Scientist: A histidine, the residue for which histidine phosphotransfer domains are named, sits in a helix at this site. The target is an Hpt domain-containing protein from Caproicibacterium, possibly just one domain of it, and the binder is an antibody Fv, numbered sequentially along each chain.

Target sequence: MSKLTDLLNVYGADTIPTMERFLQDEEMYLDCLLSFSKDEGFQKLEAALQEKNFSAAFDDAHMLKGVAANLGLTPLYKTICVLVEALRTHDYANCDQQLHDIKIEKVRMEKIILQ

Starting antibody: VH: DVQLQESGPSLVKPSQTLSLTCSVTGDEIYIFPWSWIRKFPGNRLEYMGYVFGESYEHYNPSLKSRISITRDTSKNQYYLDLNSVTTEDTATYYCANGILDYWGQGTLVTVSA VL: DIVLTQSPATLSVTPGNSVSLSCRASQSVSYYLHWYQQKSHESPRLLIKFISELESGIPSRFSGSGSGTDFTLSINSVETEDFGMYFCQQSYSGQTTFGGGTKLEIK

Predicted structure:
């Protein structure tokens, strides 16, 4: 077991299928993960929600959801799914809390995997 | 299923920029790394680099300041720009996903005066 | 960069006979060694991943072996469809590299 797969397991990632998807290329996976953690899509999502531009917020959240799924970041993915589904159904009452939950989980992921 | 198709000019003059497009269907390019590879006359393969997400690029150090790989997620396309080409850049160019299990059919680019 | 040296450069074989193709790495690539086939006018096709794991849909007459720096692709009872180029590829380092290839041709 590599150090990376240990950290992914501690985080609660979908480690085995994810590493199969990346053909066990841990360096590529880490480069992609670091890029995702710095993805301006999180800032764009926050700005869109502050402007009540819910169409843009949906597009931003949906893209972040797809990346989180491909990186196997199950806990973060689930928080993004909550916001994506709320935006899809035009239920905007809890978007601030949903964004907050995403940000908290993103920080937890970063502290565990990227330290 | 995932399909990749290269497009662009087949002839480029020395010192110009070689520009190619890869069109991807069956997957979204934003969420996974996508790469360019070339095969020289004489059948040598060279991995050129990949892109991922919003802004991440990995480039072969041998191509360092000459290469740029970019993307347009709205068109589900990604692009290769290779600057300042010489006849030594004549090759068949392939797009592929980052782990190289899906490849386009390749496009021959000749660099000639 | 990790250099992969393939030998022989060309291998002539009569269909029905078996062959072995060699790939040698300039340093250990652990188990991150893969094999591709490229036929005329086609793109490369992944045959074997991680030294010996056959990709889905690849005939069982193909097999891979080796460790560390020395790797072998074996084709048992070569068929006419097997002629073409064969490349090894390492994914151990952050800069993927390919071998120079072995051309398998009819004798």
């Amino acid at each position: 077991m590599s150090k990376l797969t240990d950290l992914l397991n501690v985080y609660g990632a979908d480690t085995i299928p994810t590493m199969e998807r990346f053909l066990q290329d841990e360096e590529m996976y880490l480069d992609c993960l670091l890029s995702f953690s710095k993805d301006e899509g999180f800032q764009k999502l926050e700005a869109a929600l502050q402007e009540k531009n819910f169409s843009a917020a949906f597009d931003d959240a949906h893209m972040l959801k797809g990346v989180a799924a491909n990186l196997g970041l199950t806990p973060l993915y689930k928080t993004i799914c909550v916001l994506v589904e709320a935006l899809r159904t035009h239920d905007y009452a809890n978007c601030d809390q949903q964004l907050h939950d995403i940000k908290i989980e993103k920080v937890r992921m970063e502290k565990i995997i990227l330290q | 299923d995932v399909q990749l198709q290269e497009s662009g000019p087949s002839l480029v003059k020395p010192s110009q920029t070689l520009s190619l497009t890869c069109s991807v269907t069956g997957d979204e390019i934003y969420i996974f790394p996508w790469s360019w590879i070339r095969k020289f006359p004489g059948n040598r393969l060279e991995y050129m680099g990949y892109v991922f997400g919003e802004s991440y690029e990995h480039y072969n150090p041998s191509l360092k300041s000459r290469i740029s790989i970019t993307r347009d997620t709205s068109k589900n396309q990604y692009y290769l720009d290779l600057n300042s080409v010489t006849t030594e850049d004549t090759a068949t160019y392939y797009c592929a996903n980052g782990i190289l299990d899906y490849w386009g059919q390749g496009t021959l680019v000749t660099v000639s005066a | 960069d990790i250099v992969l040296t393939q030998s022989p450069a060309t291998l002539s074989v009569t269909p029905g006979n078996s062959v072995s193709l060699s790939c040698r790495a300039s340093q250990s690539v652990s188990y991150y060694l893969h094999w591709y086939q490229q036929k005329s006018h086609e793109s490369p096709r992944l045959l074997i991943k991680f030294i010996s794991e056959l990709e889905s849909g690849i005939p069982s007459r193909f097999s891979g072996s080796g460790s560390g720096t020395d790797f072998t692709l074996s084709i048992n009872s070569v068929e006419t469809e097997d002629f073409g180029m064969y490349f090894c590829q390492q994914s151990y380092s952050g800069q993927t590299t390919f071998g120079g290839g072995t051309k398998l041709e009819i004798k």

Colleague: Every structure and outcome here is a model's prediction, and none is a measurement.

Scientist: Heavy-chain F52, in CDR-H2, rests against target C32 and S35. What does F52L do?

Colleague: Predicted binding is sharply reduced, and the mutant has no reliable pose. Leucine is hydrophobic too, but may lack the broad, flat face needed to cover this helix.

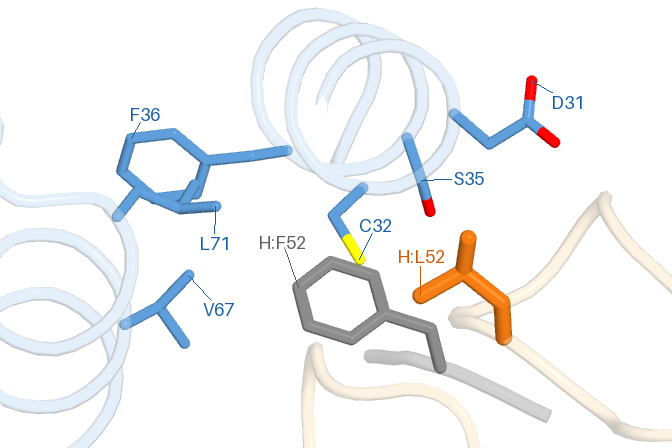
Heavy-chain F52L near target C32, S35 and V67, with the old side chain gray, the new one orange and target residues blue. Each close-up shows one of several predicted models, with close polar atoms joined by dashes; a bond that most other predictions lack is treated as absent in the text.

Scientist: Light-chain Y32, in CDR-L1, touches target Q24 and hydrogen-bonds to its backbone. How does Y32K fare?

Colleague: Predicted affinity rises, making this the current lead. Lysine keeps both interactions, and light-chain Y31 now reaches Q24 too. A positive charge may suit this acidic stretch of the target, though no salt bridge appears.

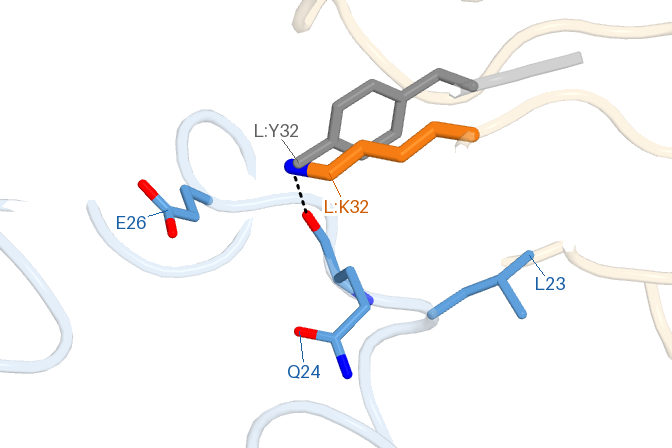
Light-chain Y32K beside target L23, Q24 and E26.

Scientist: Heavy-chain Y30, in CDR-H1, lies on target M63 and V67 and hydrogen-bonds to D39. Suppose Y30L is paired with Y31M at that light-chain contact with Q24?

Colleague: The pair is predicted to weaken binding greatly, leaving no trustworthy pose. Two aromatic rings and their hydroxyls disappear together, so neither change can be blamed alone.

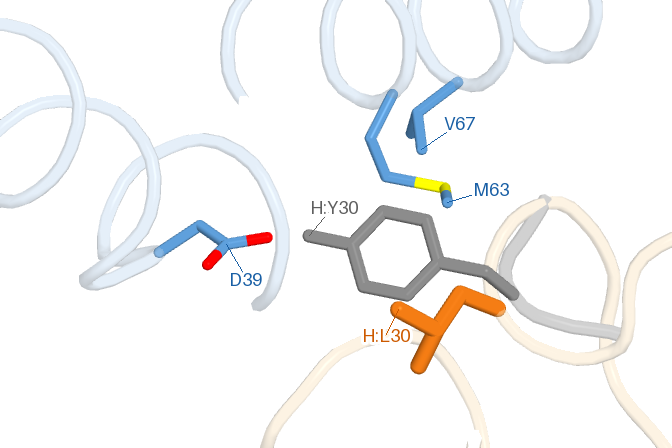
Heavy-chain Y30L with target D39, M63 and V67.

Scientist: Heavy-chain Y50, in CDR-H2, leans on target M28, which heavy-chain G98 in CDR-H3 only grazes. What about Y50R with G98K?

Colleague: Predicted binding is reduced. Both new side chains touch M28, and the arginine forms a salt bridge with target D31. Heavy-chain I99 gains target R21, while heavy-chain I31 loses its packing against N70. Perhaps burying two charges beside a methionine costs more than the salt bridge repays.

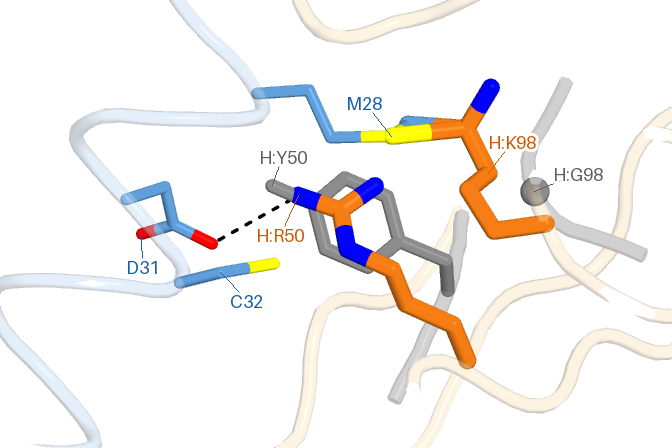
Heavy-chain Y50R and G98K around target M28, D31 and C32.

Scientist: Heavy-chain Y30F removes just the hydroxyl from the tyrosine that meets target D39, M63 and V67. What happens?

Colleague: Predicted affinity falls. The ring still covers M63 and V67, but the hydrogen bond to D39 is gone, which suggests the hydroxyl contributes in this lead.

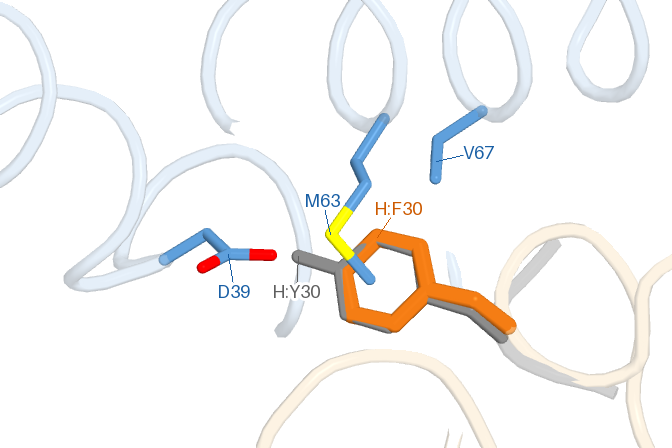
Heavy-chain Y30F beside target D39, M63 and V67.

Scientist: In the current lead, heavy-chain F52 sits against target C32 and V67. And F52S?

Colleague: Predicted binding is greatly reduced, with no dependable pose. A small polar serine probably leaves that hydrophobic patch uncovered.

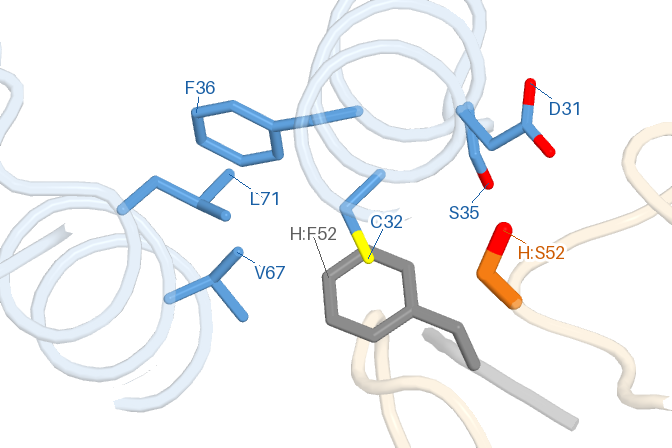
Heavy-chain F52S facing target C32, S35 and V67.

Scientist: Heavy-chain Y50 contacts target M28, and light-chain H34, in CDR-L1, contacts target L23. What comes of heavy-chain Y50E with light-chain H34Q?

Colleague: Predicted affinity falls steeply, and the antibody cannot be placed with confidence. Glutamate near target D31 could be repelled, but the glutamine may share responsibility.

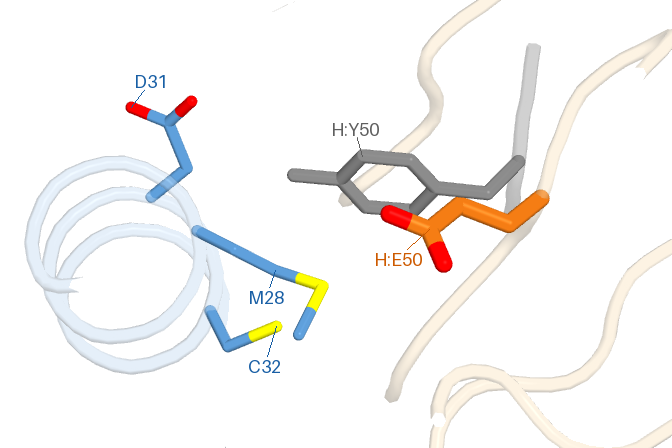
Heavy-chain Y50E near target M28, D31 and C32.

Scientist: How about Y30I for the heavy-chain tyrosine that reaches target D39, M63 and V67?

Colleague: That is predicted to weaken binding severely, and no reliable pose emerges. Phenylalanine at least held its place, so the ring itself seems important, beyond simple hydrophobicity.

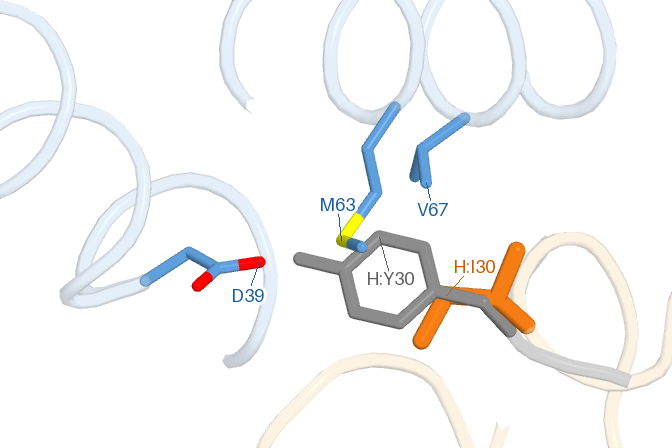
Heavy-chain Y30I with target D39, M63 and V67.

Scientist: Take heavy-chain F52W, at the contact with target C32 and V67, together with light-chain Y31L, at the contact with Q24.

Colleague: Predicted binding is heavily reduced, and the pose becomes uncertain. Tryptophan may be too bulky for a space that fits phenylalanine, although the accompanying leucine clouds that reading.

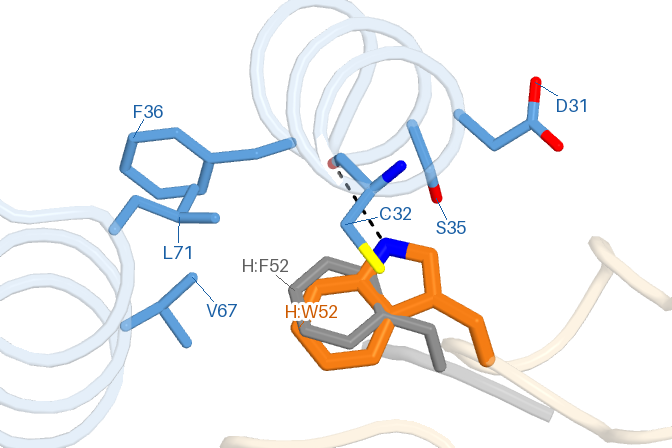
Heavy-chain F52W among target C32, S35, F36 and V67.

Scientist: Heavy-chain Y56, in CDR-H2, lies against target D31 and S35 and hydrogen-bonds to D31. What if Y56R comes with heavy-chain Y50L, over target M28?

Colleague: Predicted affinity falls a long way, with no convincing pose. Arginine might seem suited to the nearby acids, but any benefit is apparently outweighed when both rings go.

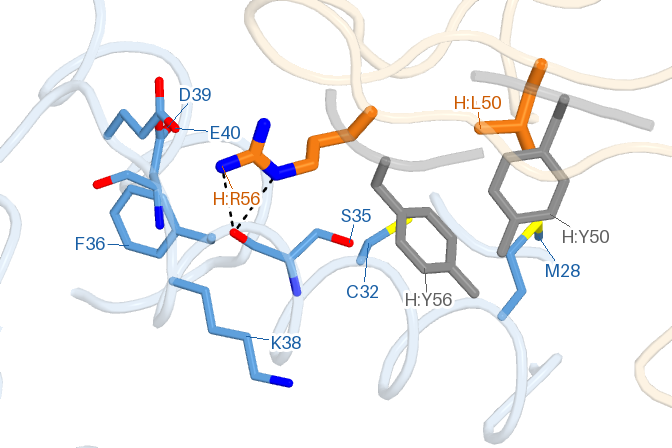
Heavy-chain Y56R and Y50L near target M28, S35, D39 and E40.

Scientist: Heavy-chain F32, in CDR-H1, rests on target R21 and F22, and light-chain H34 on target L23. How do heavy-chain F32Y and light-chain H34R do together?

Colleague: They are predicted to weaken binding drastically, and the model settles on no pose. Each adds polarity and length at a largely hydrophobic contact, so either could be the cause.

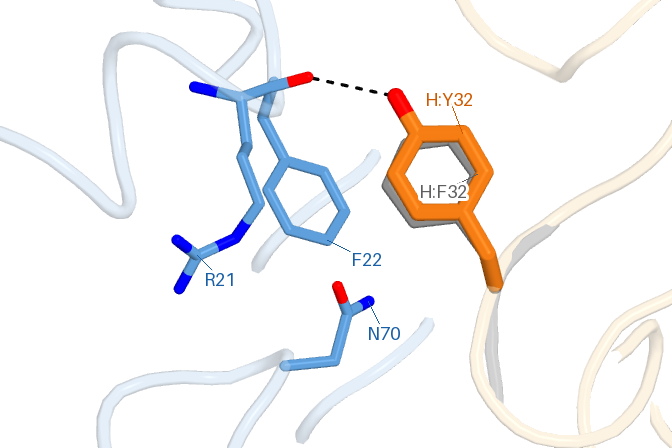
Heavy-chain F32Y beside target R21, F22 and N70.

Scientist: Light-chain Y92, in CDR-L3, has no lasting contact with the target. What does Y92N do?

Colleague: Predicted binding is improved, and this mutant becomes the current lead. The asparagine only brushes target E27, so the contacts don't explain the gain.

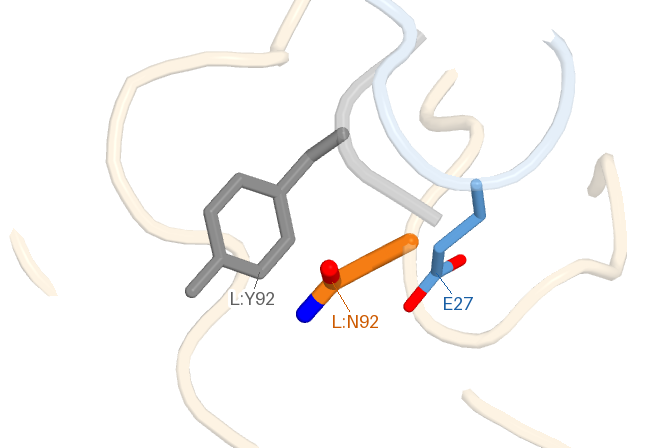
Light-chain Y92N near target E27.

Scientist: Heavy-chain I31, in CDR-H1, touches target G66, V67 and N70, with a backbone hydrogen bond to N70. Heavy-chain Y56 lies on target D31 and S35. What about I31L plus Y56S?

Colleague: Predicted affinity rises markedly, so both changes enter the current lead. Leucine keeps G66 and the backbone bond to N70, while serine makes no steady contact. Light-chain K32 picks up packing against target Q24, and heavy-chain E54 loses its salt bridge to target K44. Less bulk may let the loops seat better, but the contacts offer no clear explanation, and neither change can be credited alone.

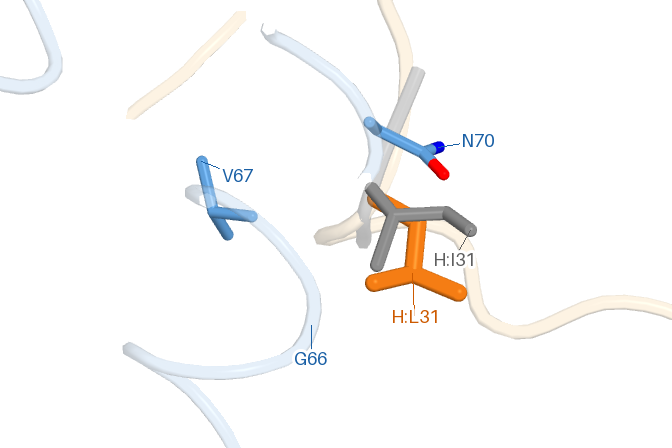
Heavy-chain I31L against target G66, V67 and N70.

Scientist: Light-chain H34 still touches target L23. How does H34W compare?

Colleague: Predicted binding is reduced. Tryptophan keeps the L23 contact and adds no other, so the larger ring may simply be harder to accommodate.

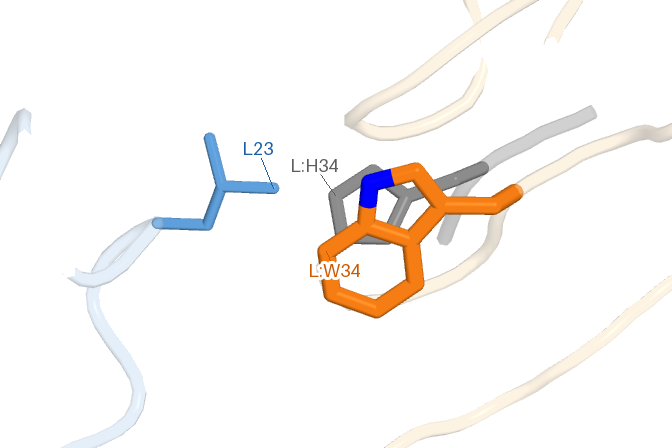
Light-chain H34W beside target L23.

Scientist: Heavy-chain Y50 now both covers target M28 and hydrogen-bonds to D31, and heavy-chain H58, also in CDR-H2, bonds to D31 as well. What follows from Y50Q with H58W?

Colleague: Predicted affinity falls sharply. Glutamine hardly reaches M28, and tryptophan has no stable contact. Heavy-chain E54 regains its salt bridge to target K44, but that seems a poor trade for both D31 hydrogen bonds and most of the M28 packing.

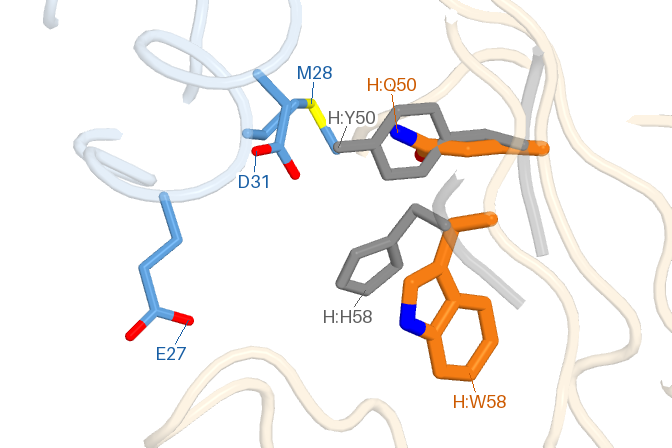
Heavy-chain Y50Q and H58W near target E27, M28 and D31.

Scientist: Heavy-chain I99, in CDR-H3, nestles against target F22 and L23. And I99W?

Colleague: It is predicted to weaken binding substantially. Tryptophan keeps both contacts, adds target R21 and hydrogen-bonds to its backbone. However, heavy-chain F32 and P33 lose target F22, and heavy-chain F52 loses S35. The big ring probably wins its own contacts by pushing the other loops away.

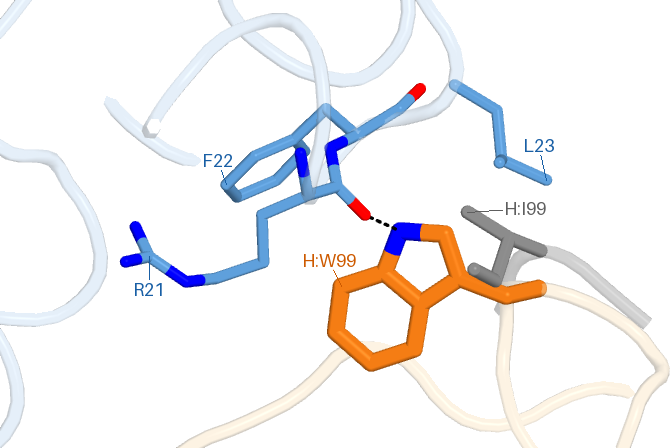
Heavy-chain I99W against target R21, F22 and L23.

Scientist: Light-chain F50, in CDR-L2, lies over target L23 and Q24. What about F50M?

Colleague: Predicted binding is essentially unchanged, and the current lead keeps phenylalanine. Methionine touches the same residues, suggesting that hydrophobic coverage here needs no ring.

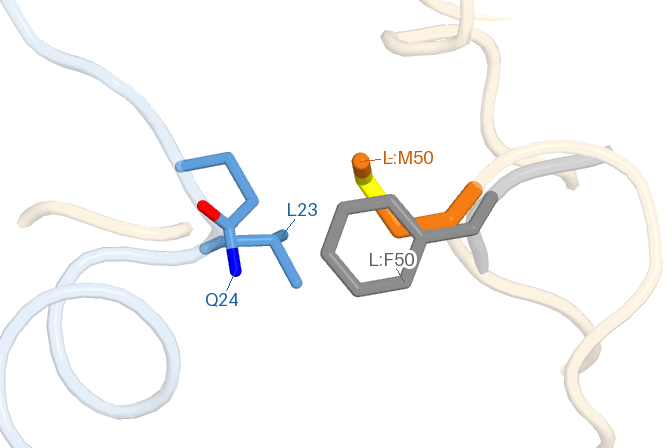
Light-chain F50M beside target L23 and Q24.

Scientist: Light-chain Y31 touches target Q24. What does Y31N do?

Colleague: Predicted affinity stays about level, so tyrosine remains. Asparagine has no steady contact, and light-chain K32 loses its hydrogen bond to the Q24 backbone. These interactions seem dispensable, hinting that the heavy-chain changes drove the losses in the earlier pairs involving this position.

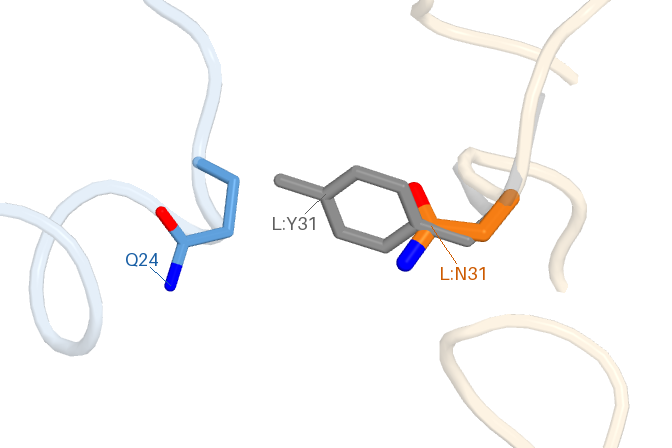
Light-chain Y31N near target Q24.

Scientist: Which design comes out best overall?

Colleague: The one carrying heavy-chain I31L and Y56S with light-chain Y32K and Y92N. Its predicted binding is greatly improved over the start, and its interface is modelled with confidence.

Final antibody: VH: DVQLQESGPSLVKPSQTLSLTCSVTGDEIYLFPWSWIRKFPGNRLEYMGYVFGESSEHYNPSLKSRISITRDTSKNQYYLDLNSVTTEDTATYYCANGILDYWGQGTLVTVSA VL: DIVLTQSPATLSVTPGNSVSLSCRASQSVSYKLHWYQQKSHESPRLLIKFISELESGIPSRFSGSGSGTDFTLSINSVETEDFGMYFCQQSNSGQTTFGGGTKLEIK

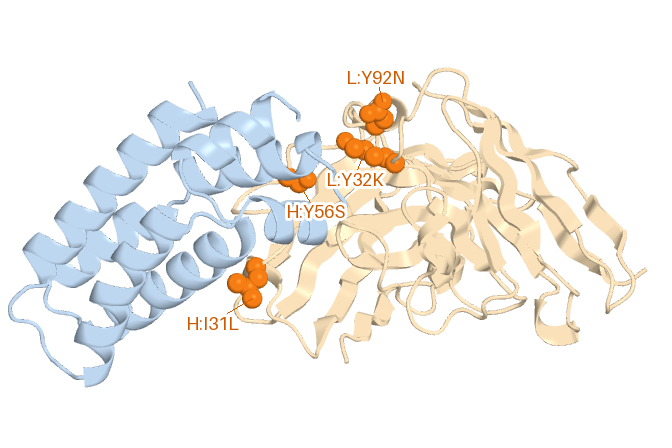
The final complex, with the target pale blue, the antibody pale orange and the side chains that differ from the start as orange spheres.

Scientist: So what does this target want from a binder?

Colleague: The predictions favor well-fitted hydrophobic side chains, mostly from the heavy chain. Heavy-chain F52 needs its phenylalanine ring over target C32 and S35. Heavy-chain Y30 does best as tyrosine on target M63 and V67, although its D39 hydrogen bond is absent from the final model. Heavy-chain F32, P33 and I99 surround target F22, with isoleucine preferred to tryptophan. Heavy-chain Y50 covers target M28 and joins heavy-chain H58 in bonding to D31, though both were only tested in paired changes. Heavy-chain L31, holding target G66 and N70, is favored together with a small S56.

Around target L23 and Q24, the predictions favor light-chain K32, a modestly sized H34, and phenylalanine or methionine at light-chain position 50. Light-chain N92 beats tyrosine near target E27. Avoid stripping the rings from heavy-chain Y30 and F52, crowding target F22 and L23 with tryptophan, or trading the packing around target M28 for charges.